Reading a nanobody interface against a heme NO-binding domain, one swap at a time

How does a binder grip a surface where polar and greasy groups lie side by side? That is the problem posed by this site on a heme NO-binding domain-containing protein from Alphaproteobacteria. Helices, strands and loops present amides and hydroxyls among small hydrophobic patches. Covering a patch releases water, but covering a polar group costs energy unless it finds a new partner.

Target sequence: MKGILFTEFMSFVEAELGDEALDEIIETCAGKLSTDGAYTSVGTYPCEELQALLAAAAHRSGASQQALLESFGQNLASTFVKAYPDYFNRCSNLFDFVAQIDSYIHLEVLKLYPDAELPRFDVVARDDDRIALSYESPRGLHHLAVGLFHGSAAHYREPVQVSFEPAAGDGSSGRFELVRSSPTKLGSARAKTAPSRTPE

Starting binder, a 115-residue nanobody (VHH): QVQLQESGGGLVQAGGSLRLSCAVSGITFNNYNMYWYRQAPGKQRELVAIIYVLGGTQYADSAKGRFTISRDNTKNTVYLQMDNLKPEDTAVYYCNASNTTEKYWGQGTQVTVSS

Predicted structure:
Amino acid sequence: MKGILFTEFMSFVEAELGDEALDEIIETCAGKLSTDGAYTSVGTYPCEELQALLAAAAHRSGASQQALLESFGQNLASTFVKAYPDYFNRCSNLFDFVAQIDSYIHLEVLKLYPDAELPRFDVVARDDDRIALSYESPRGLHHLAVGLFHGSAAHYREPVQVSFEPAAGDGSSGRFELVRSSPTKLGSARAKTAPSRTPE
Amino acid sequence: QVQLQESGGGLVQAGGSLRLSCAVSGITFNNYNMYWYRQAPGKQRELVAIIYVLGGTQYADSAKGRFTISRDNTKNTVYLQMDNLKPEDTAVYYCNASNTTEKYWGQGTQVTVSS
């Protein structure tokens, strides 16, 4: 796992939970971190170390690990917009951006990090108000992808609801669906039904 | 059983304020993003505001600067403070709780803004 995820995660924890929380999280992980928390962005480290940091941060904040990964992904997307604006500026909308993740974004990442293990996304359906993507990942980080989708949506001012239907029980593969929270002007002529059910 | 119950709607004059509440039970509230949507007669449902689990917010352009979303995780409640209300804000307002596998909707509360 590339060190940039570790350095960005620790910066995220410091920004959201404070310096004392970060210090306590690192102490909780004593003996589990090869670096004692001194990661570099260009290094490569075991993914178990990020999982340990995530578990400790989730415990300290009271959020689930899944919710914390989603929040981290949102913050990471904001960081990427600032660091790599050309990747976003080449697209005029969210759906064009997410459709090009494998065909453009991941190819650019592989130029910087040739040994990166990246998830695979393929467009399986799209209309004006929704896009569906098949997902495969060697690492099972689909909640990070959810956060990246929300953070990218914020950049384009195109908020979405994100759902994921797993194909494997561990969430290493499945199908994302992104549905615009506000229909496009073209899509505003589509049939409208207020949801009427309360689940179970 | 999951329940989302909106309250605080009503009739208000233009320029006035309302505070909507949505009390949530039957789920672990801290694990859900919370949304406010609205639907005017004859129009599609549209987003008003989002508050994420850790407190980040996002607003529709029509709401930005006038509306404030907040959440109280100790009361399992999300709020929408609506200031400087306009007749165009007249709609049924719906609360939504969502994660990647589950979406829950409230029944809605009517907001009517008179000129």
């Amino acid at each position: 796992m590339k060190g940039i995820l570790f350095t960005e995660f620790m910066s995220f924890v410091e920004a959201e939970l404070g310096d004392e929380a970060l210090d306590e999280i690192i102490e909780t992980c004593a003996g589990k971190l090869s670096t004692d928390g001194a990661y570099t962005s260009v290094g490569t480290y075991p993914c178990e170390e990020l999982q340990a940091l995530l578990a400790a941060a989730a415990h300290r904040s009271g959020a689930s690990q899944q919710a914390l990964l989603e929040s981290f992904g949102q913050n990471l997307a904001s960081t990427f917009v600032k660091a790599y604006p050309d990747y976003f500026n080449r697209c005029s909308n969210l759906f064009d951006f997410v459709a090009q993740i494998d065909s453009y974004i991941h190819l650019e990442v592989l130029k910087l990090y040739p040994d990166a293990e990246l998830p695979r996304f393929d467009v399986v359906a799209r209309d004006d108000d929704r896009i569906a993507l098949s997902y495969e990942s060697p690492r099972g980080l689909h909640h990070l992808a959810v956060g990246l989708f929300h953070g990218s949506a914020a950049h384009y001012r195109e908020p979405v609801q994100v759902s994921f239907e797993p194909a494997a029980g561990d969430g290493s593969s499945g199908r994302f669906e992104l549905v615009r929270s506000s229909p496009t002007k073209l899509g505003s002529a589509r049939a409208k039904t207020a949801p009427s059910r309360t689940p179970e | 059983q999951v329940q989302l119950q909106e309250s605080g709607g009503g009739l208000v004059q233009a320029g006035g304020s309302l505070r909507l509440s949505c009390a949530v039970s039957g789920i672990t509230f801290n694990n859900y993003n919370m949304y406010w949507y609205r639907q005017a007669p004859g129009k599609q449902r549209e987003l008003v505001a989002i508050i994420y689990v850790l407190g980040g917010t996002q607003y529709a352009d029509s709401a930005k600067g006038r509306f404030t979303i907040s959440r109280d995780n100790t009361k399992n409640t999300v709020y929408l403070q609506m200031d400087n209300l306009k007749p165009e804000d007249t709609a049924v307002y719906y609360c939504n709780a969502s994660n990647t596998t589950e979406k829950y909707w409230g029944q809605g509360t009517q907001v009517t803004v008179s000129s």

Residues are numbered sequentially along each chain, not by an antibody scheme. All structures here, and every rise or fall in binding, come from computation and have not been checked by experiment.

At the start, the binder's CDR2 loop lies mainly against the target's helices, its CDR3 loop meets the strand from Gln161 to Phe164, and its framework reaches the loop around Ser181. Each variant makes one swap in the binder and is compared with the reference, the best design so far.

1. What happens with N99T, which puts a branched hydroxyl side chain in place of an amide in CDR3? Result: The variant underperforms in silico. Asn99 only grazes the target's Val162, yet with threonine the complex cannot be modelled reliably. So faint a contact does not explain the loss, though asparagine may help to shape the loop.

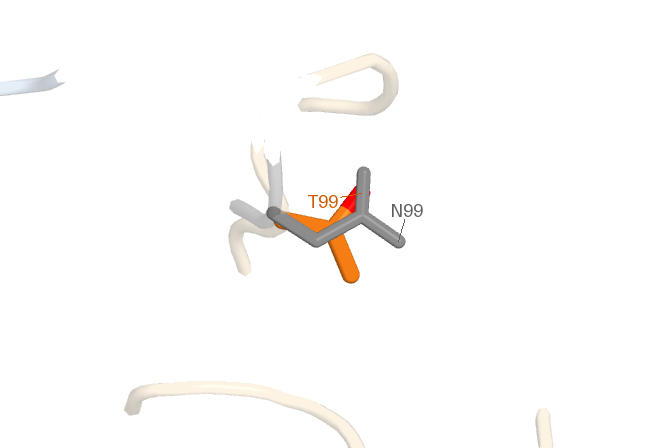
N99T, with the old side chain in gray and the new in orange; target residues, blue in these close-ups, are too distant to be drawn here. These views use one predicted model apiece and draw its polar contacts as dashes; the text goes by what most predictions agree on, which may be fewer bonds.

2. What does Y104F do by removing a hydroxyl at the end of CDR3? Result: The swap is predicted to be neutral. Neither Tyr104 nor Phe104 keeps a lasting contact with the target, so the hydroxyl apparently has no partner there to lose.

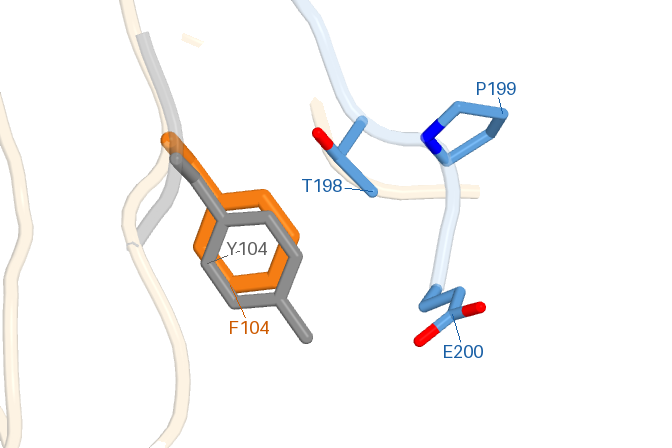
Y104F near the target's Thr198, Pro199 and Glu200.

3. How does T100S, which trims a methyl group from CDR3, fare? Result: Computed binding goes down sharply. Thr100 rests against the target's Val146, and its backbone hydrogen-bonds to the backbone of Phe164. The serine variant finds no dependable binding position. Serine has the same backbone groups, so threonine's branched shape probably matters, both for covering the valine and for holding the backbone ready to pair.

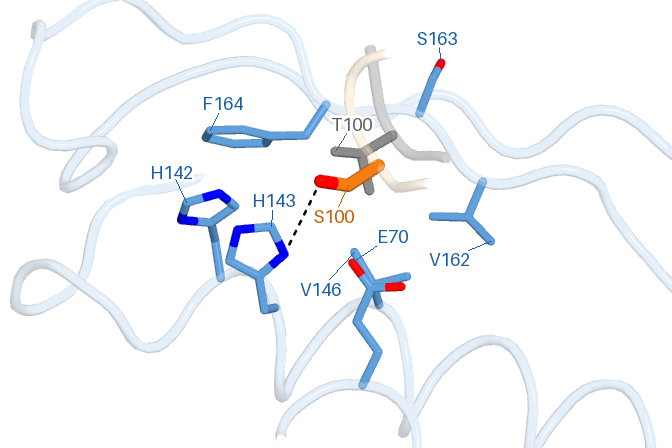
T100S with the target's His143, Val146, Ser163 and Phe164.

4. What follows from Y52R, which trades an aromatic ring in CDR2 for a long, positive side chain? Result: Computed binding stays about level. Tyr52 lies against the target's Gln74 and His150, whereas Arg52 forms a salt bridge with Glu16, and the binder sits differently on the target. The tie therefore compares different arrangements and does not show that arginine can do tyrosine's job. The starting design remains the reference.

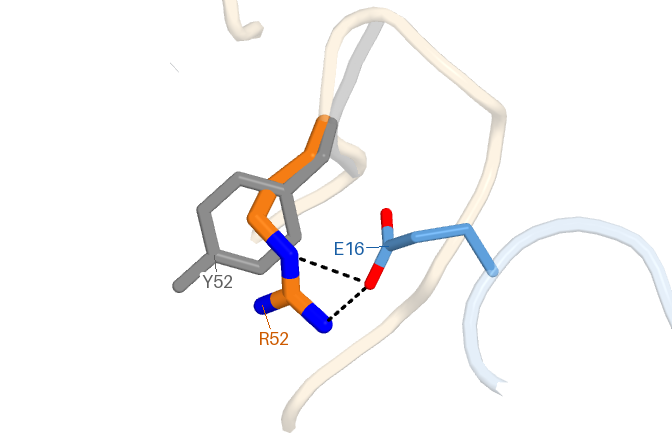
Y52R and the target's Glu16, with the old binder laid onto the new pose.

5. How does the interface respond to T100Q, a longer polar side chain in CDR3? Result: This variant is predicted to bind much worse. Threonine's contact with the target's Val146 and its backbone bond to Phe164 give way to a complex that cannot be placed with confidence. Like serine, glutamine lacks a branch next to the backbone, which suggests that the position depends on threonine's compact shape.

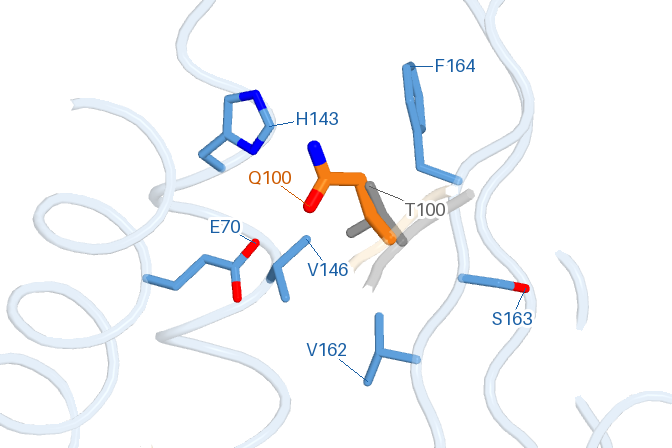
T100Q with the target's Val146, Val162, Ser163 and Phe164.

6. What comes of Q58F, which replaces an amide in CDR2 with an aromatic ring? Result: The variant outperforms the reference in silico by a wide margin. Gln58 touches the target's Ala154 and Pro159, while Phe58 lies against Arg157 and Pro159. A flat, nonpolar face plausibly suits the proline ring and the arginine's long side chain. The binder's Ile50 now also reaches Pro159, and its Tyr59 gains a backbone hydrogen bond to Arg157, although its Lys64 comes close to that arginine's like charge. Q58F is carried forward in the new reference.

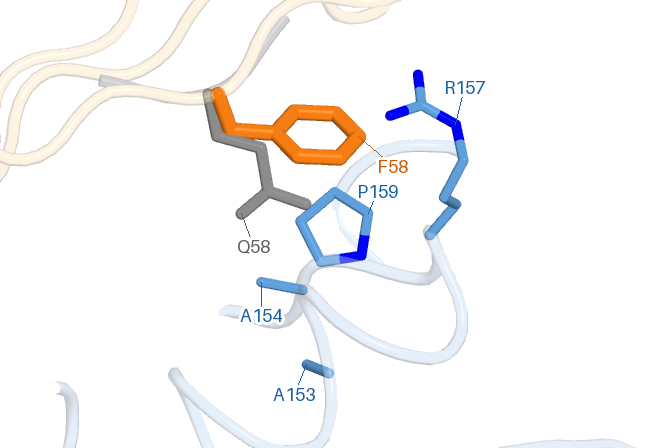
Q58F with the target's Ala154, Arg157 and Pro159.

7. What is the effect of G56K, which adds a long, charged side chain to CDR2? Result: The swap is computed to be favorable. Gly56 has no regular contact with the target, but Lys56 stretches along the target's Gln74 and hydrogen-bonds to Asn75. A hydrocarbon stem with a hydrogen-bond donor at its tip seems well matched to these helix amides. The gain comes even though the binder's Lys103 loses a hydrogen bond to the target's Gln161. The reference now carries both Q58F and G56K.

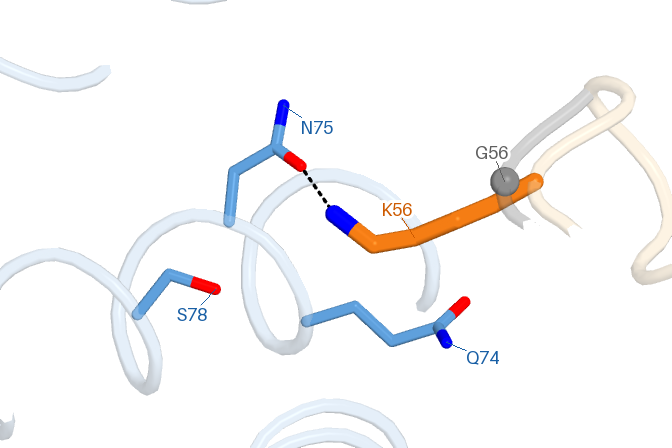
G56K with the target's Gln74, Asn75 and Ser78.

8. Where does Y52N, a small amide in place of the CDR2 ring, leave the design? Result: It is predicted to be strongly deleterious. Asn52 hydrogen-bonds to the target's Gln74 but gives up tyrosine's packing against Gln74 and His150. Elsewhere, the binder's Leu54 picks up the target's Phe12, while its Thr100 loses touch with Ser163. The new hydrogen bond appears to be poor compensation for a broad ring surface.

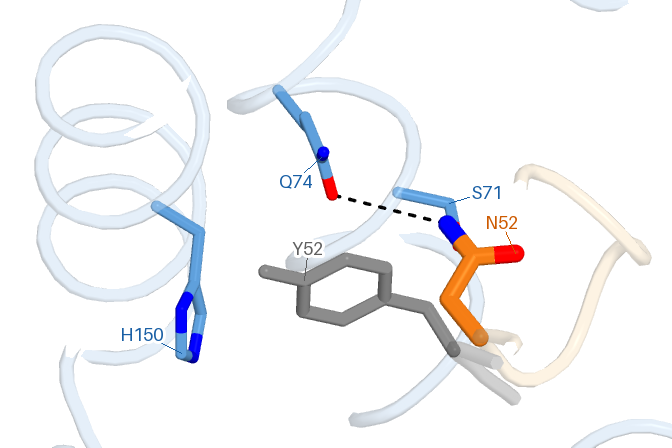
Y52N with the target's Ser71, Gln74 and His150.

9. What happens when L54E turns a hydrophobic CDR2 residue into an acid? Result: Computed binding falls steeply. In the reference, Leu54 nestles against the target's Leu68 and Ser71; with glutamate, no trustworthy model of the complex emerges. A likely reason is the cost of stripping water from a carboxylate beside a leucine, and the target's nearby Glu70 may add repulsion.

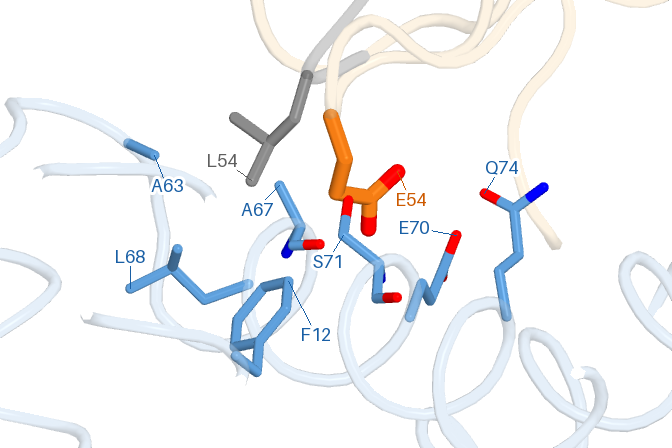
L54E laid onto the earlier design's pose, with the target's Phe12, Leu68, Glu70 and Ser71.

10. How does Y104V, which exchanges a CDR3 ring for a small branched group, compare? Result: It is predicted to bind about as well as the reference. Tyr104 now just brushes the target's Pro199, and Val104 holds no contact. Other contacts shift: the binder's Tyr35 gains a hydrogen bond to the backbone of Val160, its Leu54 meets Ala67 and its Ser98 meets Gln161, while its Phe58 leaves Ala154. The ring at 104 seems to contribute little, and the swap is not kept.

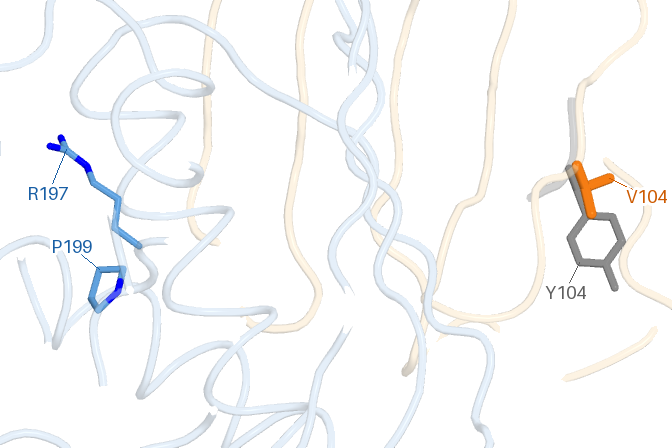
Y104V near the target's Arg197 and Pro199.

11. What does N33P do by placing a rigid proline in CDR1? Result: The swap is computed to be neutral. Asn33 has only a glancing contact with the target's His150, and Pro33 has none that persists. The binder's Ser98 gains packing and a hydrogen bond with the target's Gln161, while its Lys56 loses the bond to Asn75. These changes may offset each other, and the reference stands.

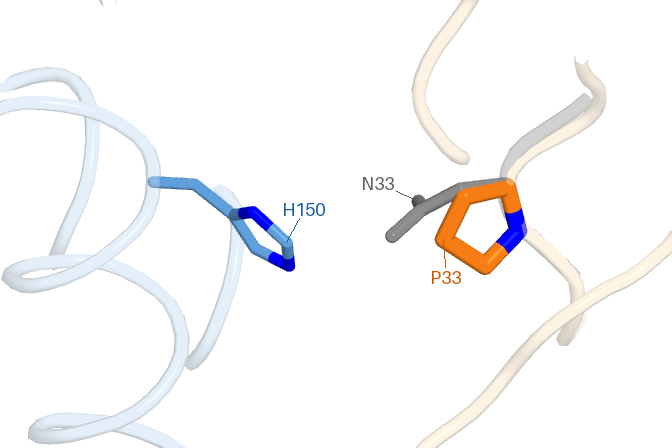
N33P beside the target's His150.

12. How does Y52H, a smaller and more polar ring in CDR2, perform? Result: The variant is predicted to bind worse. His52 lies against the target's Gln74 and His150 just as Tyr52 does, so the partners alone do not explain the drop. The loss is milder than with asparagine, perhaps because histidine keeps part of the flat surface that tyrosine provides.

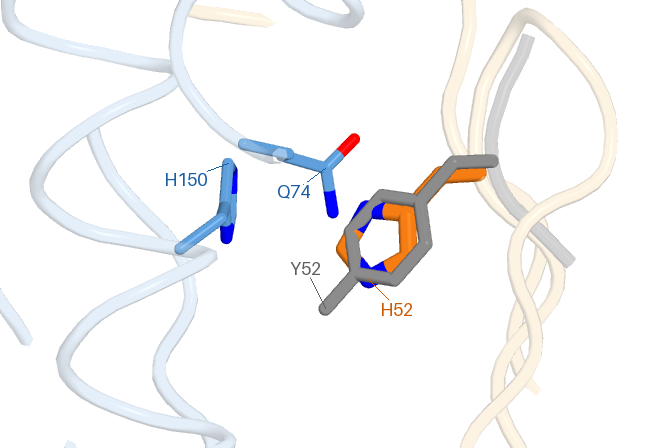
Y52H with the target's Gln74 and His150.

13. What does Y104F do now that the reference carries Phe58 and Lys56? Result: Computed binding is again essentially unchanged. Tyrosine's faint touch on the target's Pro199 disappears with phenylalanine. Together with the valine variant, this suggests that position 104 lies outside the working interface.

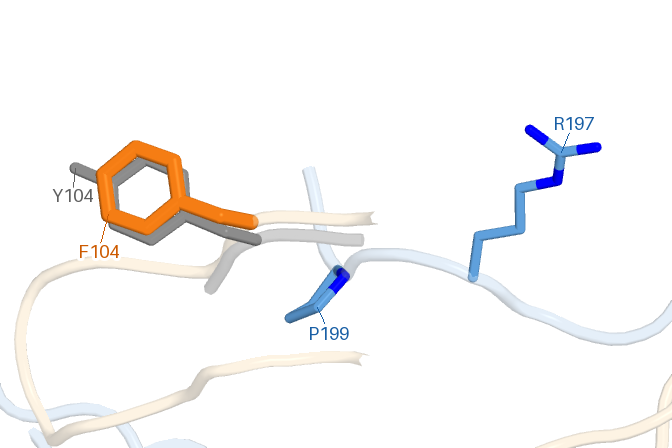
Y104F near the target's Arg197 and Pro199.

14. What follows from F58L, which keeps this CDR2 position hydrophobic but removes its ring? Result: The swap is computed to be unfavorable. In the reference, Phe58 spans the target's Ala154, Arg157 and Pro159, whereas Leu58 misses Arg157. The binder also loses Ile50's contact with Pro159 and Tyr59's backbone bond to Arg157, though its Asn31 gains a hydrogen bond to the backbone of Ser64. Neither leucine nor glutamine engages the arginine, so the ring's reach and flat face probably count for more than greasiness alone.

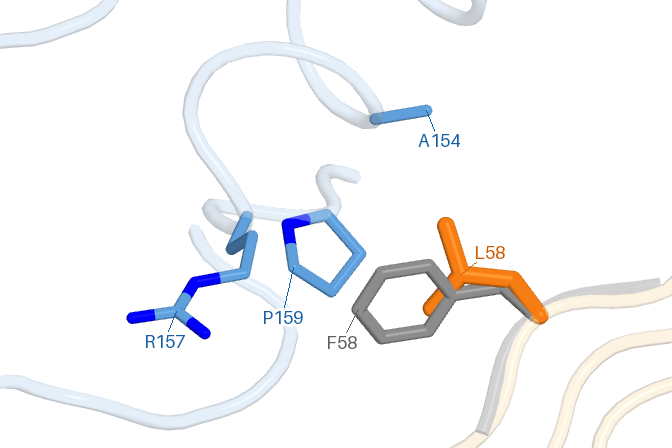
F58L with the target's Ala154, Arg157 and Pro159.

15. How does Y52L, a branched hydrocarbon in place of the CDR2 tyrosine, fare? Result: It underperforms badly in silico. Where Tyr52 sits against the target's Gln74 and His150, the leucine variant yields no reliable placement. Hydrophobic bulk alone appears insufficient, perhaps because an amide and a histidine ring pair better with a flat face.

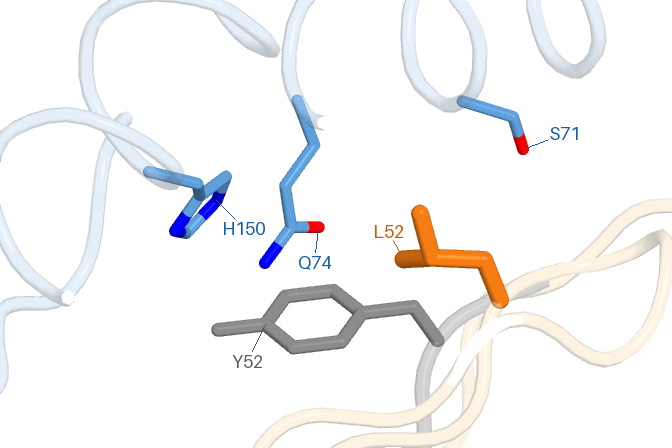
Y52L with the target's Ser71, Gln74 and His150.

16. What is the effect of N96H, which replaces an amide in CDR3 with an imidazole? Result: The swap is predicted to be neutral. His96 hydrogen-bonds to the target's Gln161, as Asn96 does, so either polar group seems able to serve. The binder's Ser98 also gains a bond to Gln161, while its Tyr37 loses one to Ser181 and its Phe58 slips off Ala154. The reference keeps asparagine.

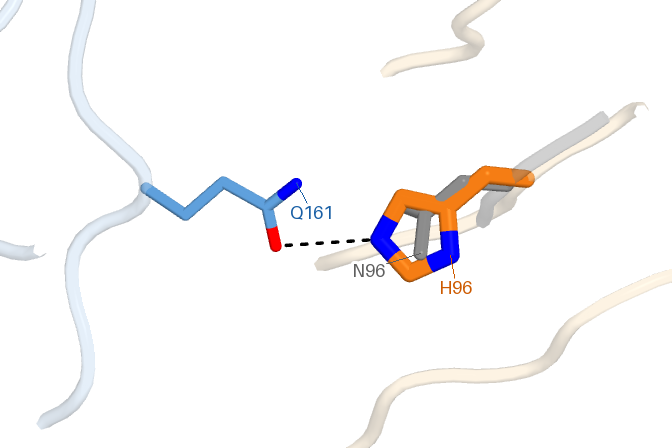
N96H beside the target's Gln161.

17. What happens with Y52E, which puts a carboxylate at the CDR2 tyrosine's position? Result: Computed binding goes down a long way. Like asparagine, Glu52 hydrogen-bonds to the target's Gln74 but forfeits the ring's packing on Gln74 and His150. The binder's Tyr37 also lets go of Ser181, and its Lys56 loses the bond to Asn75. New hydrogen bonds from the binder's Asn31 to the Ser64 backbone and from its Lys103 to Gln161 apparently cannot make up the difference.

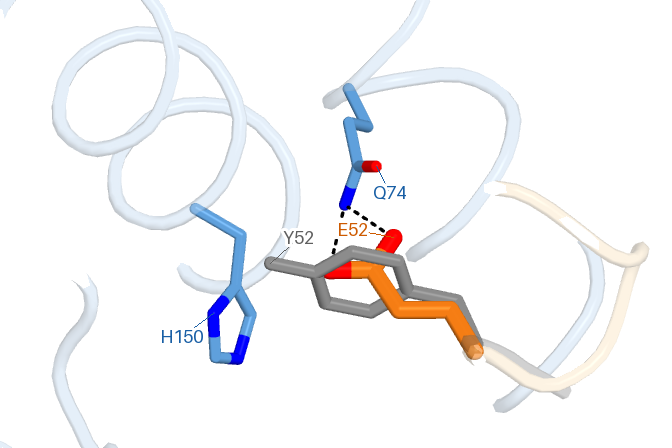
Y52E with the target's Gln74 and His150.

The best design overall is the starting nanobody with Q58F and G56K. It is predicted to bind far better than the start, and its interface is modelled with confidence.

Final sequence: QVQLQESGGGLVQAGGSLRLSCAVSGITFNNYNMYWYRQAPGKQRELVAIIYVLGKTFYADSAKGRFTISRDNTKNTVYLQMDNLKPEDTAVYYCNASNTTEKYWGQGTQVTVSS

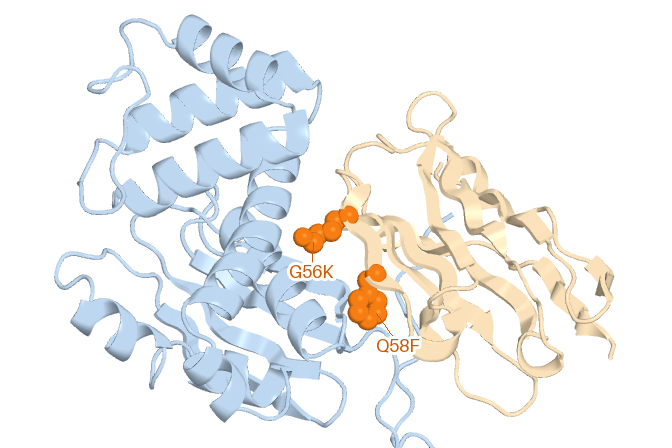
The whole final complex, with the target in pale blue, the binder in pale orange and the side chains changed by Q58F and G56K as orange spheres.

What does this target want from a binder? The predictions favor aromatic faces in CDR2: phenylalanine at 58, over the target's Ala154, Arg157 and Pro159, and tyrosine at 52, against Gln74 and His150. They also favor leucine at 54 beside the target's Leu68, and lysine at 56 reaching to Gln74 and Asn75. In CDR3, they favor threonine at 100, which covers the target's Val146 and pairs with the Phe164 backbone, and asparagine over threonine at 99.

The binder's position 96 accepts asparagine or histidine as a partner for the target's Gln161, and positions 33 and 104 tolerate the swaps tried. Framework residues such as Tyr37 and Leu47 also line the modelled interface, but their importance is untested.

The predictions argue against an acid at 54, serine or glutamine at 100, and giving up the ring at 58. At 52, asparagine, glutamate, leucine and, less severely, histidine all lower computed binding, while arginine holds level only in a different pose. On this surface, a new hydrogen bond is not expected to repay the loss of a well-seated ring.